The starting design is a 79-residue helical minibinder that rests its first two helices, and the loop between them, against an antitoxin SocA-like Panacea domain-containing protein from Euryarchaeota. All structures and outcomes described here are computed predictions, untested by experiment.

Target sequence: MEKRIKERILENIKENIGKKYILFLLNSLNQKPIVGKTILMKELFFIANNIPQLNEVFKFEGDNYGPNSDVVSRYLEDMSQIGLIKLENTSRNKDFFKYSLGNNGTEILNKTNTKELDTELLGDMKDLFDGLTTDEALALTYFSYPEMTEESLVKNKIEKKRQRLGLSLYEKGKVSVAKASKIADMPLDKFLELLKEKKIPMELLI

Starting binder: RRRRRDDDDIADRIRRRFRSGIKYDSFYDVFIDLTVNFLSKIEDLGDDDDDDAAIEKYYAKFLRQLSAAIKLEAESQSQ

Predicted complex (target, then binder):
């Protein structure tokens, strides 16, 4: 990339807090790729709920499949076209895209400061969703922000799977035992018995 | 004996989990997690004299973790 073009891209990113957060989200957690637009969208939604300026930029709305932002979608397309983001099709009969830093994203990263960014939050939210299935991410999002997901989708998509989803989210260290019990639709004492039966250690999230 | 390093690490880790507001819905959830962890450790112990010392150790750790969580909850409400 020519030096002049890199300088224009860097200025554009400095002036766009939303694109800056997307870029540094992809950089967090040792640049581990994010598998699926649904996962990436939920990570940004959770981040934006903790950052009022970013929430105003992205303007997330409730959708049949949880919170969605047309602004995020447009930014992902724009950033991909200029090589800041790399999209890989995980194409073994699947339509899930894999999101990571592109070549121009990696080069610009070291020239962009993070003083105005909550990089700890970025890492925390990326880690929260790391290794989740789409159903697990939907369940986590619905039970954290129920107003952003249609209740009929919950009944059709996850209701029959709640015990498995609550147990899996707990075993993956993503939620507290009380929250996992709620997701699983089980009384806490019954959920604790299930953990003992499955020999899942009751370790702290911390 | 210096506890400051261990206490700082615990408070920082709780702060990160509590700040996100996702892994825990409330202080009640933090308290339950701490209690369940402590009780599971006690349940794994036998009834001999060595177990009494281990119980006291786990109880002291539980109290430090709970104190850190209470402090963070109080700080979040004052803001």
């Amino acid at each position: 990339m020519e030096k002049r073009i890199k300088e224009r891209i860097l200025e554009n990113i400095k002036e766009n807090i939303g694109k800056k957060y997307i870029l540094f989200l992809l950089n967090s957690l040792n640049q581990k790729p994010i598998v699926g637009k649904t996962i990436l969208m939920k990570e940004l939604f959770f981040i934006a709920n903790n950052i009022p300026q970013l929430n105003e930029v992205f303007k997330f709305e409730g959708d049949n499949y949880g919170p969605n932002s047309d602004v995020v979608s447009r930014y992902l397309e724009d950033m991909s076209q200029i090589g800041l983001i790399k999209l890989e099709n995980t194409s073994r009969n699947k339509d899930f895209f894999k999101y990571s830093l592109g070549n121009n994203g990696t080069e610009i990263l070291n020239k962009t400061n993070t003083k105005e960014l909550d990089t700890e939050l970025l890492g925390d939210m990326k880690d929260l969703f790391d290794g989740l299935t789409t159903d697990e991410a939907l369940a986590l999002t619905y039970f954290s922000y129920p107003e952003m997901t249609e209740e009929s989708l919950v009944k059709n998509k996850i209701e029959k799977k709640r015990q498995r989803l609550g147990l899996s989210l707990y075993e993956k260290g993503k939620v507290s035992v009380a929250k996992a019990s709620k997701i699983a639709d089980m009384p806490l004492d019954k959920f604790l018995e299930l953990l003992k039966e499955k020999k899942i250690p009751m370790e702290l999230l911390i | 004996r210096r506890r400051r390093r261990d206490d700082d690490d615990i408070a920082d880790r709780i702060r990160r989990r509590f700040r996100s507001g996702i892994k825990y819905d409330s202080f009640y959830d933090v308290f339950i997690d701490l209690t369940v962890n402590f009780l599971s450790k006690i349940e794994d112990l036998g009834d001999d004299d060595d177990d009494d010392a281990a119980i006291e150790k786990y109880y002291a750790k539980f109290l430090r973790q709970l104190s850190a969580a209470i402090k963070l909850e109080a700080e979040s409400q004052s803001q």

Arginines on the binder's first helix pair with target Asp118, Glu120 and Asp124. The loop hydrogen-bonds through its backbone to target Ser176 and Lys179, while the second helix lies along target Leu188, Leu192 and the tail running from Met202 to Ile206. Each round is compared with the parent sequence, the best design up to that point.

Round 1 makes the swap Asp25→Phe in the loop, where the aspartate forms salt bridges with target Lys179 and Lys182. The variant is predicted to bind more weakly. The binder shifts, and the ring settles against target Leu205, a contact that apparently cannot repay the lost charge pairing.

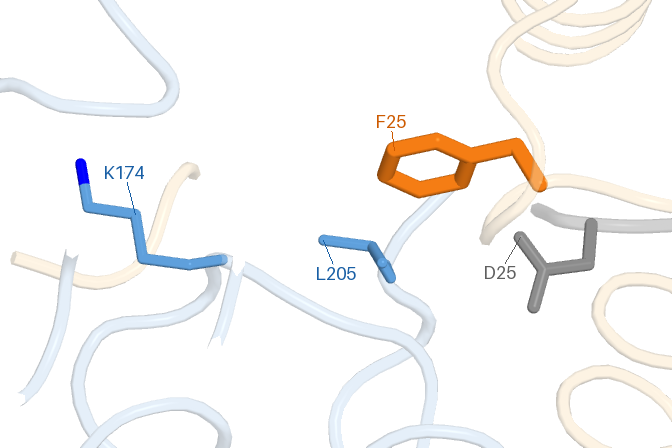
Asp25→Phe near target Lys174 and Leu205, with the old binder laid onto the new pose, the old side chain gray, the new one orange and target residues blue. Only one of the repeated predictions is pictured each time, with dashes for its possible hydrogen bonds; the text counts only contacts that most of the models share.

Round 2 tries Ile22→Pro, at a loop residue nestled against target Phe46, Leu128 and Tyr145. This is predicted to improve binding, and the variant becomes the parent sequence. Proline gives up the tyrosine but keeps the other hydrophobic partners and the backbone hydrogen bond to target Lys179. Its ring restricts the backbone and may hold the loop in a shape suited to binding.

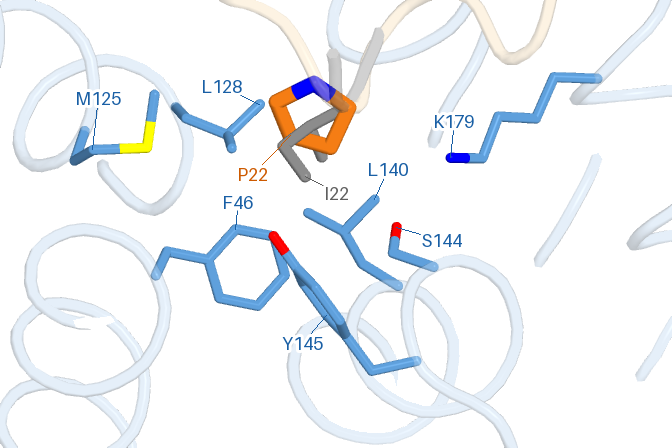
Ile22→Pro among target Phe46, Leu128, Tyr145 and Lys179.

In round 3, Glu43→Asp shortens a second-helix side chain that pairs with target Lys196. Predicted binding is essentially unchanged, and the swap is not kept. Aspartate makes the same salt bridge, so either length seems to serve.

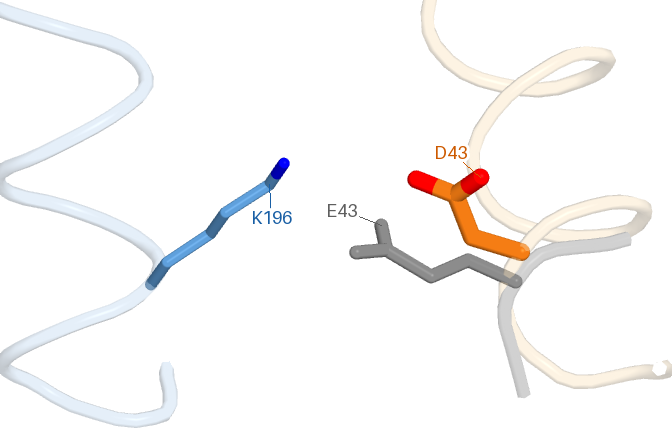
Glu43→Asp beside target Lys196.

Round 4 combines Arg13→His and Asp33→Ser. The arginine touches target Ile206 and hydrogen-bonds to its backbone; the aspartate lies against target Ser176 and bonds to the backbone of Val177. The pair is predicted to impair binding severely. His13 finds no lasting partner, and Ser33 only grazes the target. Both are probably too short to preserve the hydrogen bonds, though their effects cannot be separated.

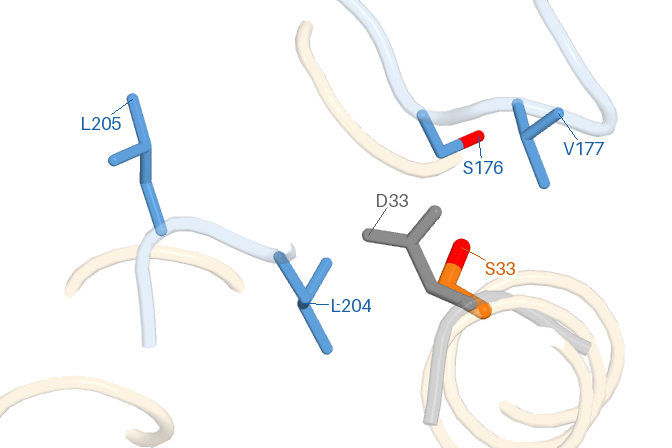
Asp33→Ser near target Ser176 and Val177.

Round 5 pairs Ser20→Leu, at a residue just brushing target Asp124 and Met125, with Asp33→Val at the contact with target Ser176 and Val177. This design is predicted to bind far more weakly, and no reliable bound arrangement emerges. Valine's side chain cannot accept a hydrogen bond, which is a plausible cause, although the leucine may contribute.

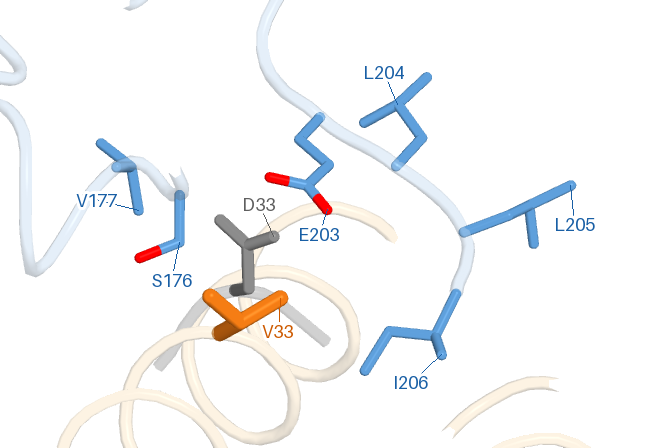
Asp33→Val with target Ser176, Val177 and Glu203 through Ile206.

Round 6 introduces Pro22→Asp, facing target Phe46 and Leu128, and Asp29→Thr, facing target Ala178. Much weaker binding is predicted, with the binder's placement left uncertain. Putting a charge into a hydrophobic patch is likely to be costly, but neither swap is tested alone.

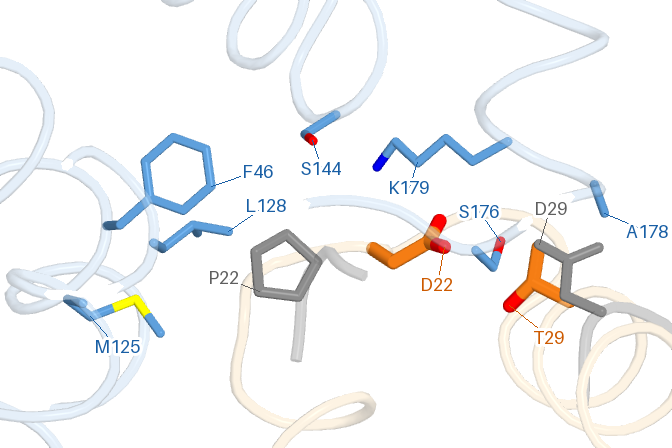
Pro22→Asp and Asp29→Thr with target Phe46, Leu128, Ala178 and Lys179.

Round 7 changes neighbors on the second helix, Asp33→Gln and Leu34→Ile. The aspartate contacts target Ser176 and Val177, and the leucine rests on target Leu204. The variant is predicted to bind more tightly, and both swaps join Pro22 in the parent sequence. Gln33 retains the bond to the target's Val177 backbone, adds one to Tyr170, and lies against Val177, Leu204 and Ile206. Ile34 also meets target Ile206. Glutamine's longer reach and its ability to both donate and accept hydrogen bonds may explain the gain, but the credit belongs to the pair.

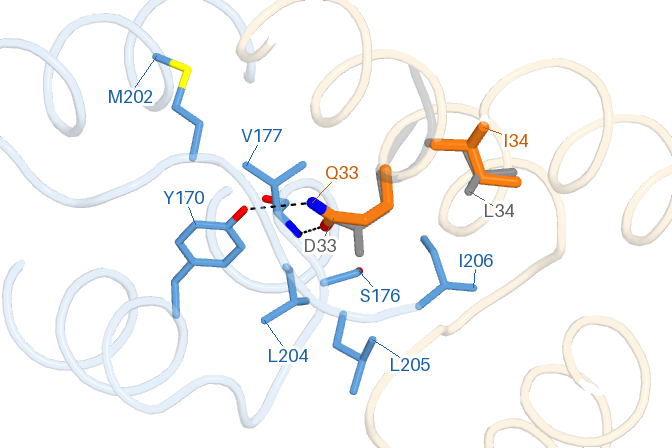
Asp33→Gln and Leu34→Ile among target Tyr170, Val177, Leu204 and Ile206.

Round 8 applies Ser20→Phe, at the fringe of target Asp124 and Met125, and Gln77→Arg, at a third-helix position with no stable target contact. The prediction hardly moves, and neither is retained. Phe20 reaches target Leu121, while Arg77 stays unengaged. Binder Arg19 loses a backbone hydrogen bond to target Asn50, perhaps offsetting the new packing.

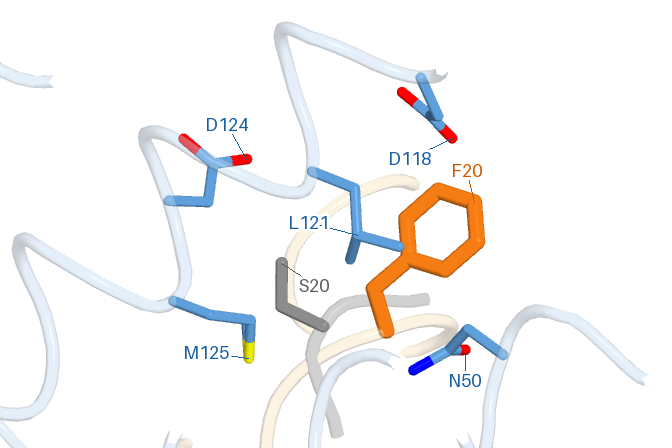
Ser20→Phe near target Asn50, Leu121, Asp124 and Met125.

In round 9 the swap is Asn37→Tyr. In the parent sequence, this asparagine touches target Glu203 and hydrogen-bonds to the backbone of Leu204. The change is predicted to impair binding greatly. Tyrosine spreads across target Met202, Glu203 and Leu204 but lacks that bond, suggesting that the tail's exposed backbone is better served by a small amide than by a broad ring.

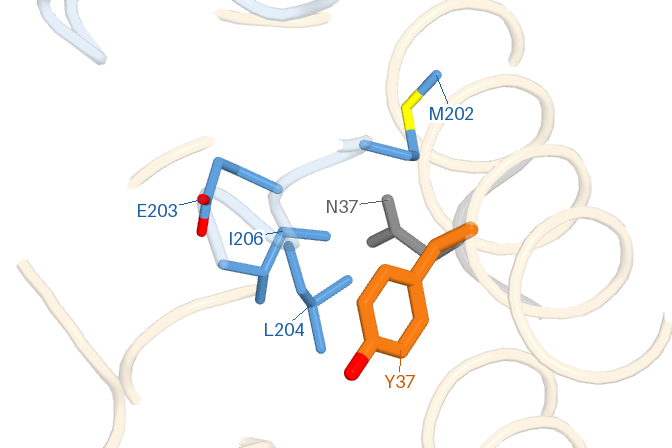
Asn37→Tyr against target Met202, Glu203 and Leu204.

Round 10 repeats Asn37→Tyr at the same tail contact and adds Leu66→Ala, at a third-helix residue with no regular target partner. The design is predicted to bind more weakly than the parent sequence. Tyr37 again trades the hydrogen bond for packing. The penalty is milder with Ala66 present, though this residue makes no contact that would explain why.

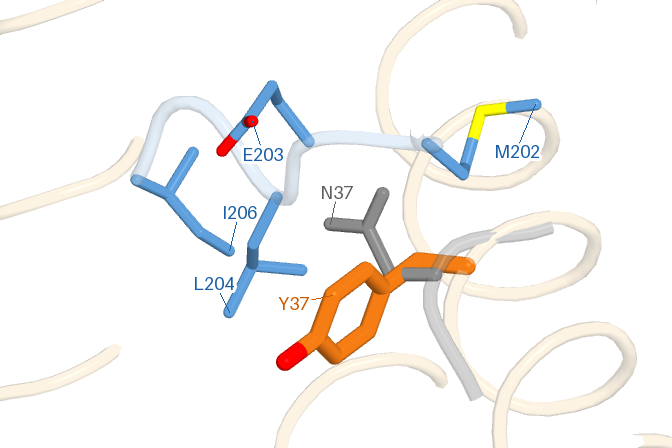
Asn37→Tyr with target Met202, Glu203, Leu204 and Ile206.

Round 11 couples Ile32→Thr, where isoleucine contacts target Ala178 and Leu188, with Gln77→Arg away from the interface. Together they are predicted to impair binding. Thr32 keeps only the contact with target Leu188. Since Arg77 still engages nothing and was tolerated in round 8, the smaller, more polar threonine is the likelier cause.

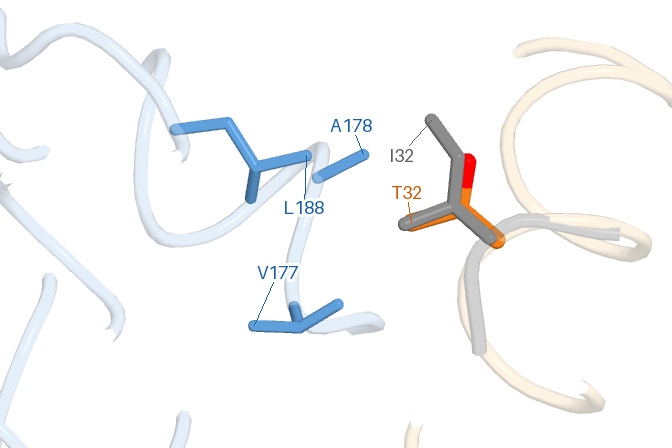
Ile32→Thr beside target Val177, Ala178 and Leu188.

Round 12 makes Val36→Ala, at a side chain seated against target Leu192 and Met202. The result is predicted to bind far more weakly. Alanine no longer reaches the leucine and only skims the methionine, so valine's two additional carbons appear to fill an important hydrophobic space.

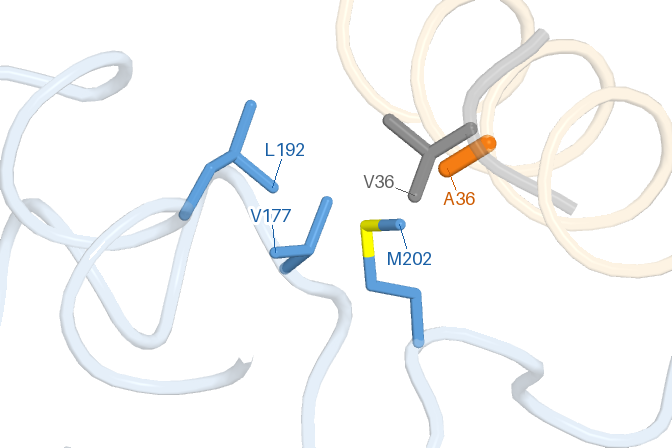
Val36→Ala near target Val177, Leu192 and Met202.

Round 13 returns to Ser20→Phe beside target Asp124 and Met125, now with Ser67→Arg at a position off the interface. Binding is predicted to stay about the same, and the parent sequence stands. Arg67 gains no steady partner, whereas Phe20 covers target Leu121, Asp124 and Met125. Binder Arg16 and Arg19 give up some contacts, which may cancel any benefit.

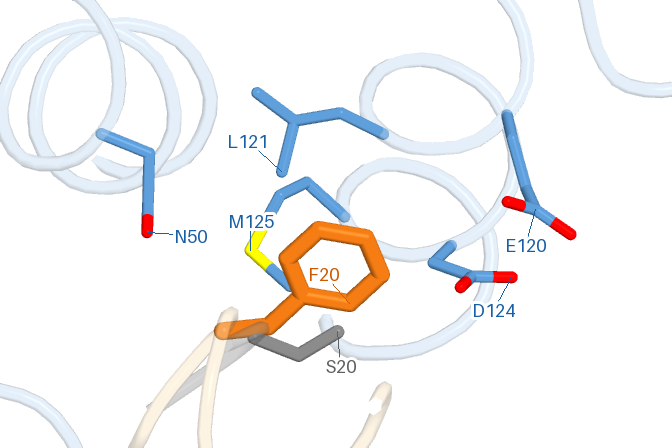
Ser20→Phe with target Glu120, Leu121, Asp124 and Met125.

Round 14 tests Lys23→Ala in the loop. The lysine touches target Val175 and Leu204 and bonds to the backbone of Leu205, while its own backbone bonds to target Ser176. No appreciable change in binding is predicted, so lysine stays. Alanine instead contacts target Phe46 and Met125, and other contacts rearrange, possibly making up for the missing side chain.

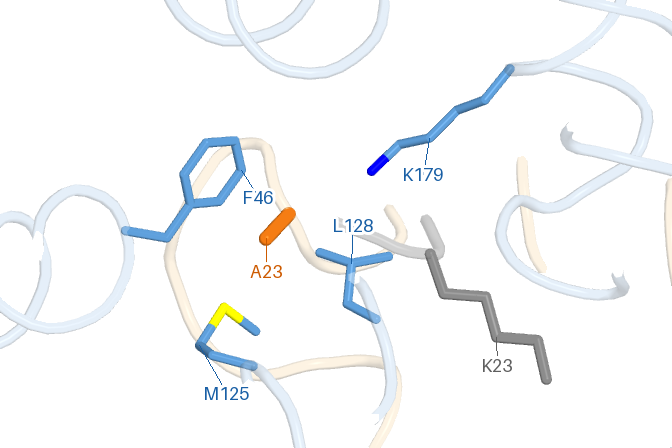
Lys23→Ala near target Phe46, Met125, Leu128 and Lys179, with the old binder laid onto the new pose.

Round 15 brings together Asp29→Tyr and Val36→Phe. The aspartate touches target Ala178 and pairs with Lys182, and the valine sits against target Leu192 and Met202. These swaps are predicted to impair binding sharply, leaving no dependable model of the complex. Crowding by the rings or loss of the salt bridge could be responsible.

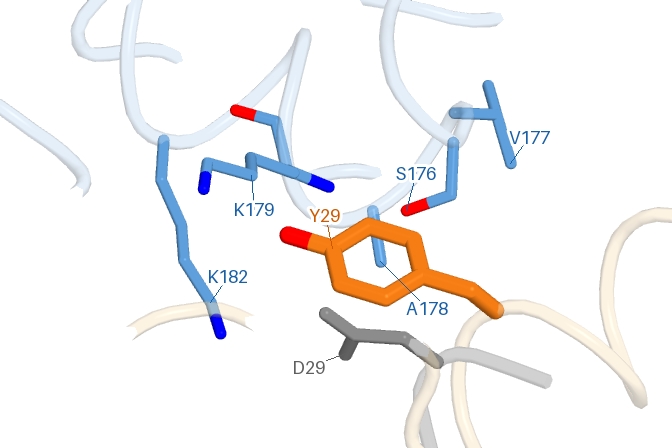
Asp29→Tyr near target Ala178, Lys179 and Lys182, with the variant laid onto the earlier design's pose.

The best design overall is that of round 7, carrying Ile22→Pro, Asp33→Gln and Leu34→Ile. It is predicted to bind much more tightly than the starting design, and its interface is modelled with confidence.

Final binder: RRRRRDDDDIADRIRRRFRSGPKYDSFYDVFIQITVNFLSKIEDLGDDDDDDAAIEKYYAKFLRQLSAAIKLEAESQSQ

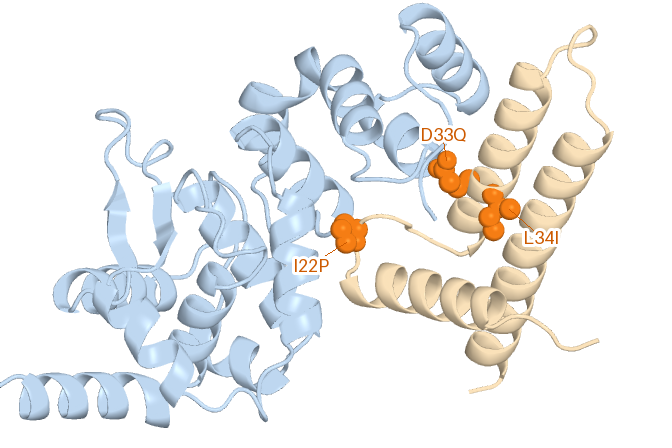
The final complex, with the target pale blue, the binder pale orange and the side chains of Pro22, Gln33 and Ile34 as orange spheres.

Against this target, the predictions favor a binder that combines closely fitted hydrophobic side chains with hydrogen bonds to exposed target backbone. Proline suits binder position 22, facing target Phe46 and Leu128. On the second helix, Ile32 and Val36 supply branched nonpolar groups for target Leu188, Leu192 and Met202. Amides provide the polar fit: Gln33, favored together with Ile34, reaches target Tyr170 and Val177, and Asn37 holds the backbone of the target's tail. Complementary charges surround this center, with binder Arg16 and Arg19 facing the acidic patch, Asp25 and Asp29 facing target lysines, and either acid serving at position 43.

The predictions disfavor phenylalanine at binder position 25, tyrosine at 37 and alanine at 36. Less directly, the combined swaps argue against a charge at 22, a small polar residue at 32, serine or valine at 33, and aromatic rings at both 29 and 36. Positions 20 and 23 are more forgiving, but the new hydrophobic contacts made there bring no predicted gain.